Student: The target is a cyclodeaminase/cyclohydrolase domain-containing protein from Planctomycetota: MRQNTLEQFCEKLSAKTPTPGGGSVAALSGALACSLGSMVARFSKDDSTAERWDKRRNRFLDLILEDSQAYDGVSAVFKLAKEDPARPGRMQEALLKAAQPPAEGLRLIASFIAELAEFAPKAKGSVASDLAVSAYQSEAAGRGFLLNVRANTSMLKDKAVGAPLEAEAAKNLEALLAGTKRVREVVNG

The starting nanobody, numbered sequentially along its chain, is: QVQLQESGGGLVQAGGSLRLSCAASGGTSSLLAMGWFRQAPGKEREFVAASLKYKGMTYYADSVRGRFTISRDNAKNTVYLEMNSLKPEDTAVYYCAASTDFDYDVEDEENYDFWGQGTQVTVSS

Structure prediction before any mutation:
Amino acid sequence: MRQNTLEQFCEKLSAKTPTPGGGSVAALSGALACSLGSMVARFSKDDSTAERWDKRRNRFLDLILEDSQAYDGVSAVFKLAKEDPARPGRMQEALLKAAQPPAEGLRLIASFIAELAEFAPKAKGSVASDLAVSAYQSEAAGRGFLLNVRANTSMLKDKAVGAPLEAEAAKNLEALLAGTKRVREVVNG
Amino acid sequence: QVQLQESGGGLVQAGGSLRLSCAASGGTSSLLAMGWFRQAPGKEREFVAASLKYKGMTYYADSVRGRFTISRDNAKNTVYLEMNSLKPEDTAVYYCAASTDFDYDVEDEENYDFWGQGTQVTVSS
């Protein structure tokens, strides 16, 4: 998936197959947001910031595959025979594990937008619109990640197990939305 | 109480197609799985296909994989079984089933709490 052309990824996404899906799209949106941030930083002669955001972009690209792997992990548990000694607890464990990549993605994009908002006043005016596009991509990523966290945690029998992850995800989305507002304010000034 | 109503059964020639529907009513927001089982004369009831609430996962018995497609229409609370390339061996009563508590073993009928009355599918040679 990470090595696909854009066309190949879009063809796979639009196929009648369970992966890639919305979680992979959220991860891709995060990678696009960071890529635009890196471009803006380079035009603004801040190579160290661009390199840091390139690493973040690469982590989002890895999350595309991890979304599919998490899906496969849950899918496999639904096929376990009732006689399998690993049966008890496996579904709850798989669901909690599958919630971790989108929770990390939301954490990463919230951190990115906070950095982007702090950077925005230094950005060259010629790339100001790219800051705004980066912020919109960040919001799409964050909202998609929250949906994916909840898709897994809503299936947990013990709601107390998922509640810390949901609370962290909700807090990160709130921070993300505040950060996107700050970026827009700088751009439209 | 969840209630299931099947429709769409009938007589079809081998190689033909049918589409079964199962409309769910009553307490449907708690359903984690909906699926289809079938029972041929003199045989045990067997798993055909299931659709899970979790990310729309679908599962198929090996005997129908590639020929049957399960899908759902959330607006109508309805699950469908599109059956293509039908064979005389597919002749059976088809039952819709649903569950509110479902961790694993999607093919085990004991995990399904609610059942329809069944609809007959007959495939002539």

Tutor: All structures and binding effects here are computed estimates, untested by experiment.

Student: What binding outcome is expected for the binder edits K55N/Y104R?

Tutor: Likely impaired relative to the starting design, which remains the reference. There, binder Lys55 rests against target Tyr71 and hydrogen-bonds to Asn148, while binder Tyr104 meets target Val77 and Arg87. An arginine might repel Arg87, but this candidate cannot be placed reliably, so its contacts are unknown.

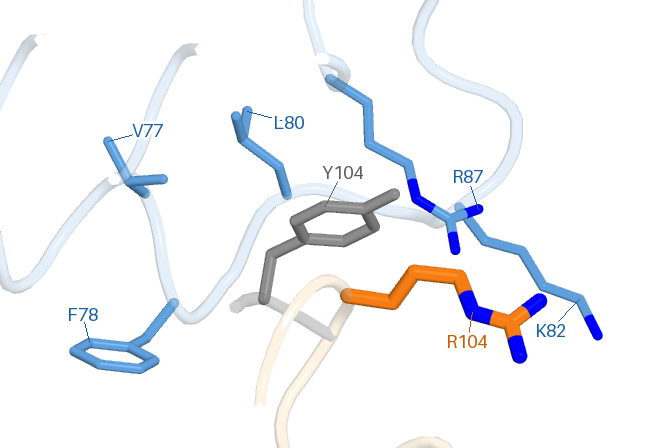
Y104R is overlaid on the earlier pose near target Val77 and Arg87, with the old side chain gray, the new orange and target residues blue. The close-ups each come from a single predicted structure, whose polar contacts are dashed; the discussion ignores those that don't recur across predictions.

Student: Is binding impaired by Y59H/S99F/Y104F/D105G?

Tutor: Not at all; it's predicted to improve, and this becomes the reference. Binder His59 keeps the tyrosine's packing against target Phe78 and Lys79, without its hydrogen bonds to Ser75. Binder Phe104 only grazes target Arg87, binder Gly105 gives up the aspartate's bonds to the target backbone, and position 99 has no lasting contact either way. These losses don't explain the gain.

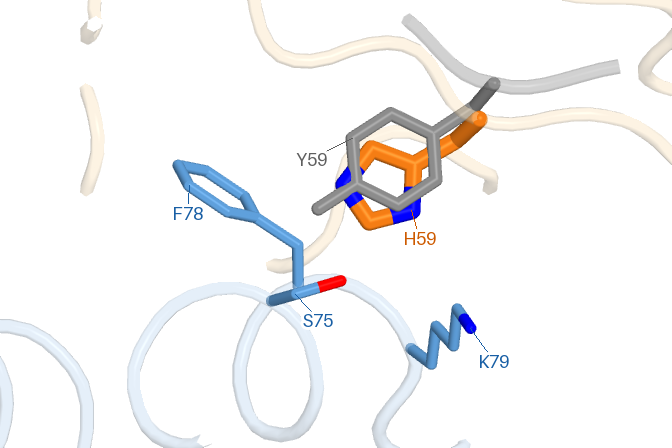
Y59H is shown beside target Ser75, Phe78 and Lys79.

Student: Is Y54V/F104D expected to increase affinity?

Tutor: No; a decrease is expected. Binder Tyr54 lies against target Val74, Leu95 and Met155 and hydrogen-bonds to Asn152. Valine has neither its reach nor its hydroxyl, while aspartate at 104 replaces a ring with a charge. Either could matter, and the new pose is uncertain.

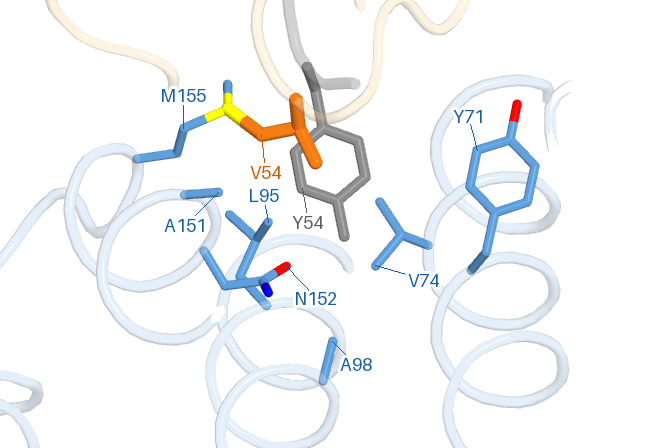
Y54V is shown among target Val74, Leu95, Asn152 and Met155.

Student: Does L52G/F102Y retain, exceed or fall short of the reference's binding?

Tutor: It's predicted to fall far short, with no dependable pose. Binder Leu52 and Phe102 both touch target Phe78 in the reference, and the latter also reaches target Met91 and Met155. Glycine removes a nonpolar side chain, and tyrosine may push a hydroxyl into greasy surroundings.

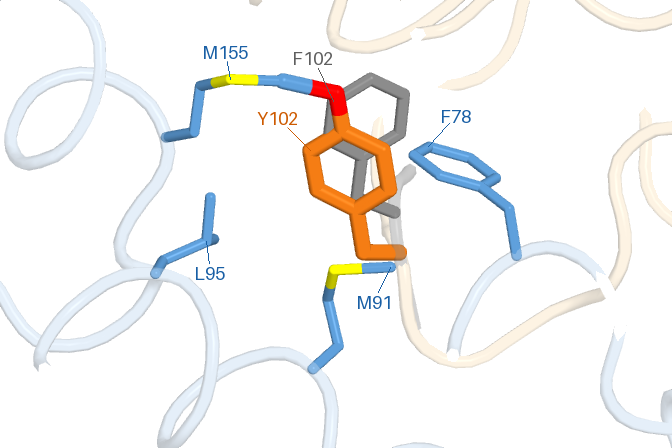
F102Y is shown near target Phe78, Met91 and Met155.

Student: What is the expected outcome of K55L/V106G?

Tutor: Likely improved, so both edits carry forward. In CDR2, binder Leu55 keeps contact with target Tyr71 and trades lysine's hydrogen bond to Asn148 for packing against Ala151, plausibly avoiding the cost of partly burying a charge. In CDR3, binder Gly106 replaces valine's packing against target Phe78 with a backbone hydrogen bond. Neither edit can take sole credit.

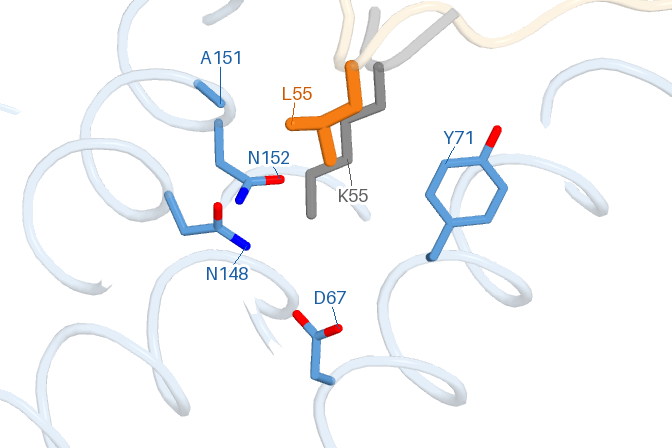
K55L is shown beside target Tyr71, Asn148 and Ala151.

Student: Does E107D/D108G impair binding?

Tutor: Yes, the prediction is weaker binding. Binder Glu107 leans on target Phe78, a contact the shorter aspartate doesn't keep. Binder Gly108 loses the salt bridge to target Arg87 and merely brushes Lys82. New contacts elsewhere apparently don't compensate.

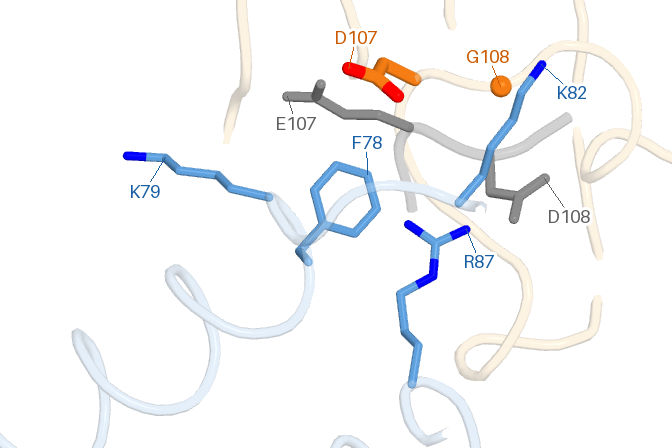
E107D/D108G is shown near target Phe78, Lys82 and Arg87.

Student: Should F102V/D103S increase affinity?

Tutor: No; a large decrease is expected. Binder Val102 still meets target Met91 and Met155 but loses Phe78. Binder Ser103 exchanges a salt bridge with target Lys157 for a backbone bond to Gly89. Binder Phe47 and Glu107 also leave target Phe78, so lost packing and lost charge pairing may both contribute.

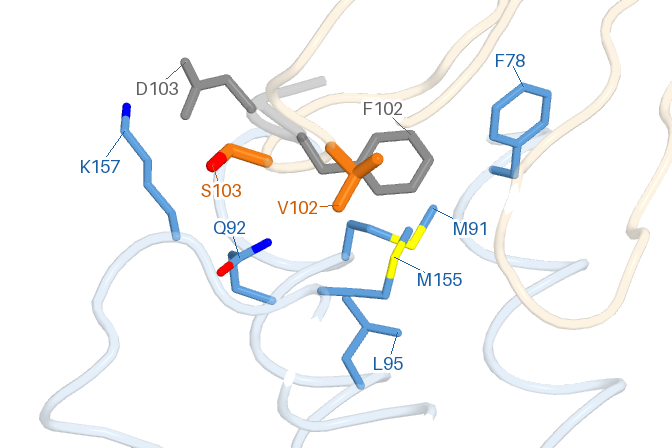
F102V/D103S is shown with target Phe78, Met91, Met155 and Lys157.

Student: Does L32N/L55W match, exceed or fall short of the reference?

Tutor: Its modeled binding falls short. Binder Asn32, in CDR1, still touches target Met155, though a polar amide may suit methionine less than leucine does. Binder Trp55 keeps target Tyr71 and Ala151 and adds Asn148, so more contact doesn't guarantee a better candidate.

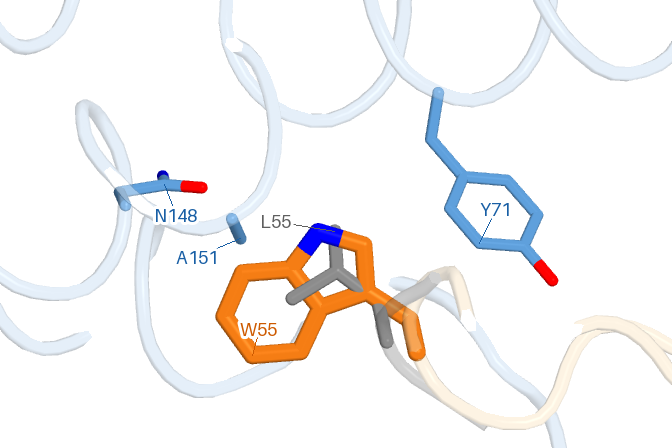
L55W is shown against target Tyr71, Asn148 and Ala151.

Student: How is L52V/N111F expected to fare?

Tutor: Binding is likely improved, making this the reference. Binder Val52 preserves leucine's contact with target Phe78. Where asparagine had no stable partner, binder Phe111 lies against target Lys82 and Arg87, whose long, positive side chains can suit an aromatic ring. Binder Phe104 also settles against target Val74, Met91 and Met155, so some of the benefit may be indirect.

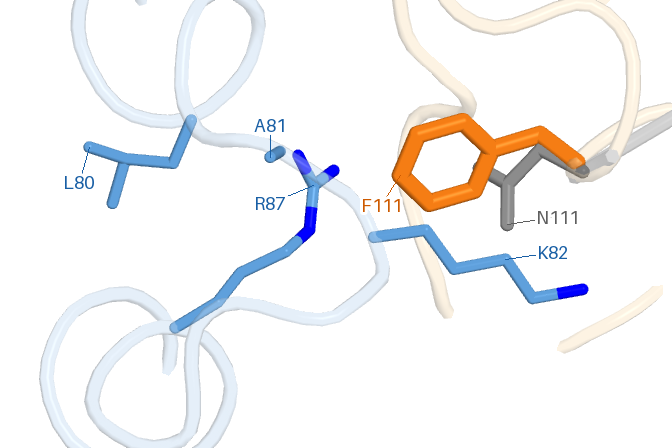
N111F is shown near target Lys82 and Arg87, with the old binder overlaid on the new pose.

Student: Is binding impaired by Y54N/F104I/G106T/E110F?

Tutor: Yes, severely in the prediction, and no trustworthy pose emerges. In the reference, binder Tyr54 and Phe104 together cover target Tyr71, Val74, Met91, Leu95 and Met155. Removing both rings plausibly uncovers that patch, although restricting the backbone at 106 or removing the charge at 110 could also hurt.

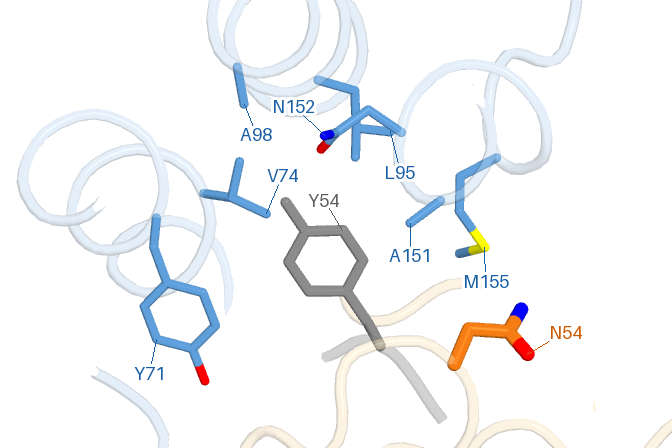
Y54N is overlaid on the earlier pose among target Tyr71, Val74, Leu95 and Asn152.

Student: Is higher affinity expected from T58V/H59F/D108A/Y112F?

Tutor: No; a steep drop is expected. Binder His59 now hydrogen-bonds to target Ser75, which phenylalanine's side chain cannot do. Binder Thr58 and Tyr112 only skim the target, and removing binder Asp108 should, if anything, ease repulsion from target Glu83. With the candidate's placement unresolved, the cause stays open.

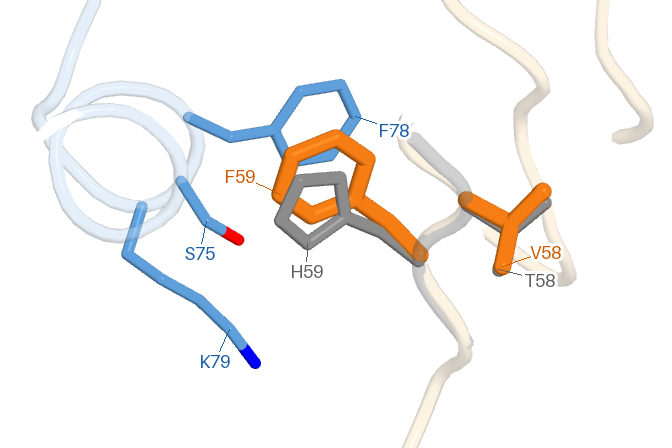
T58V/H59F is overlaid on the earlier pose beside target Ser75, Phe78 and Lys79.

Student: Does L55K/H59Y/E110S/F111Y retain, exceed or fall short of the reference's binding?

Tutor: It falls far short in the prediction. Binder Lys55 gains a salt bridge to target Asp67 and a hydrogen bond to Asn148, but loses Ala151. Binder Tyr59 bonds to target Ser75, binder Ser110 hardly reaches target Lys82, and binder Tyr111 loses target Arg87. Binder Phe47 and Ala50 also part from target Phe78. The added polar bonds may not repay the disturbed packing.

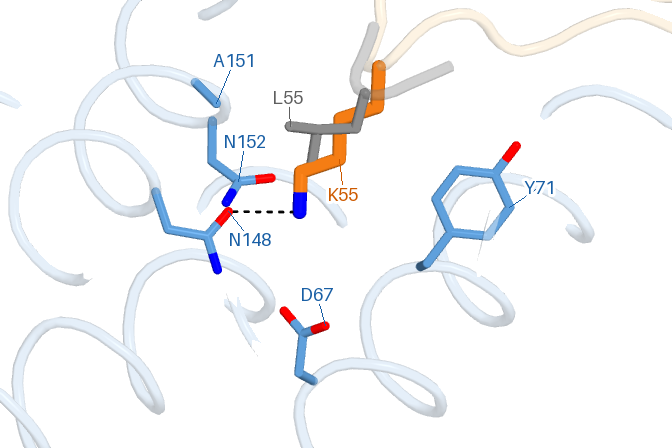
L55K is shown with target Asp67, Tyr71, Asn148 and Ala151.

Student: What outcome is expected for L31F/E110S?

Tutor: Likely comparable to the reference, which stays unchanged. Binder position 31 makes no persistent contact with either side chain. Binder Ser110 keeps glutamate's backbone hydrogen bond to target Lys82 and removes a negative charge near Glu83. This suggests E110S alone doesn't account for the previous candidate's drop.

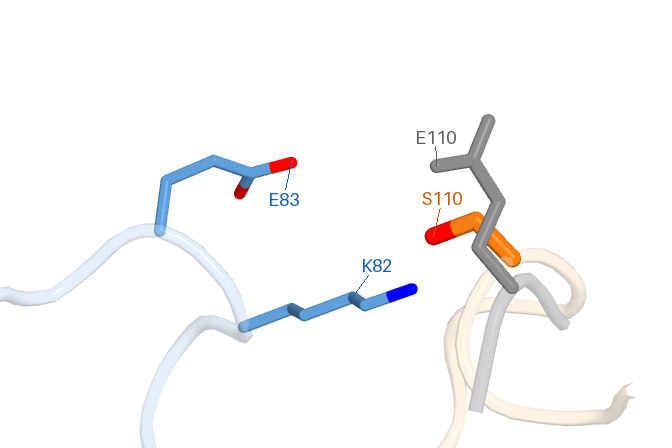
E110S is shown beside target Lys82 and Glu83.

Student: Does L32A/F99P/F102L impair binding?

Tutor: No, it's predicted to be enhanced, and all three edits are kept. Binder Phe102 has by now shifted against target Lys157; leucine instead meets Met155, a reasonable nonpolar match. Binder Ala32 withdraws from close contact with that methionine. Binder Pro99 has no steady partner but might stiffen CDR3. Their contributions can't be separated.

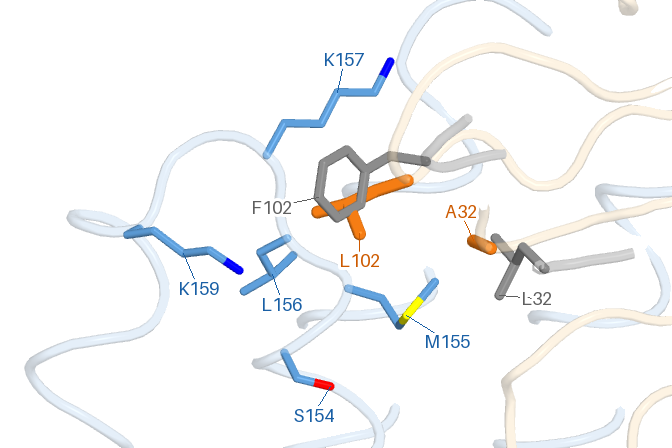
L32A/F102L is shown near target Met155 and Lys157.

Student: Is L55I/G106W expected to raise affinity?

Tutor: No; a large decrease is expected. Isoleucine branches nearer the backbone and may fit target Tyr71 and Ala151 less well than leucine. Binder Gly106 just grazes target Phe78 and Arg87, where tryptophan could crowd the loop. Without a reliable pose, both explanations are tentative.

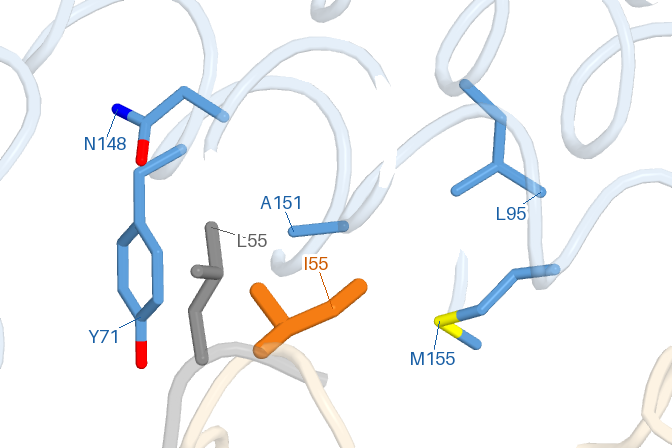
L55I is shown near target Tyr71, Asn148 and Ala151.

Student: Which design is best overall?

Tutor: The reference completed by L32A/F99P/F102L, predicted to bind far better than the start: QVQLQESGGGLVQAGGSLRLSCAASGGTSSLAAMGWFRQAPGKEREFVAASVKYLGMTHYADSVRGRFTISRDNAKNTVYLEMNSLKPEDTAVYYCAAPTDLDFGGEDEEFYDFWGQGTQVTVSS

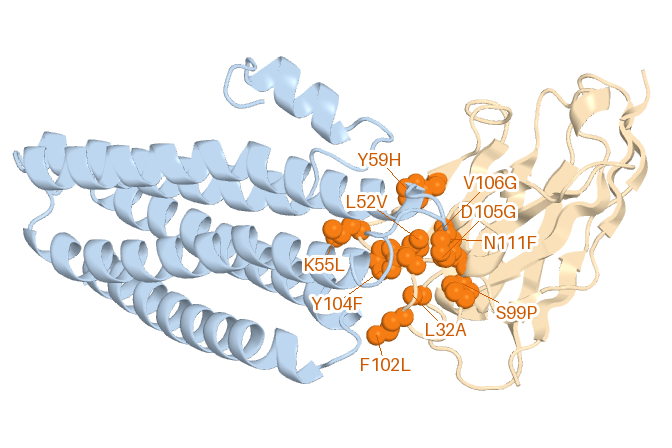
The final complex shows the target in pale blue, the binder in pale orange and side chains changed from the start as orange spheres.

Student: What does this target want from a binder?

Tutor: The predictions favor nonpolar coverage of its helices. Binder Tyr54, Leu55 and Met57 gather around target Tyr71, with Tyr54 also hydrogen-bonding to target Asn152. Binder Phe47, Ala50, His59 and Glu107 surround target Phe78. Binder Phe104 covers target Val74, Met91, Leu95 and Met155, the last shared with binder Leu102. On the target's loops, the favored pairings are binder Asp103 with target Lys157, and binder Phe111 with target Lys82 and Arg87.

Because edits come in groups, single-position lessons are inferences. Still, the predictions favor keeping aromatic rings at binder positions 54 and 104, acids at 103 and 108, leucine at 55, histidine at 59 and glycine at 106. They argue against removing the side chain at 52, adding bulk at 106, or gaining polar bonds at the expense of nonpolar packing.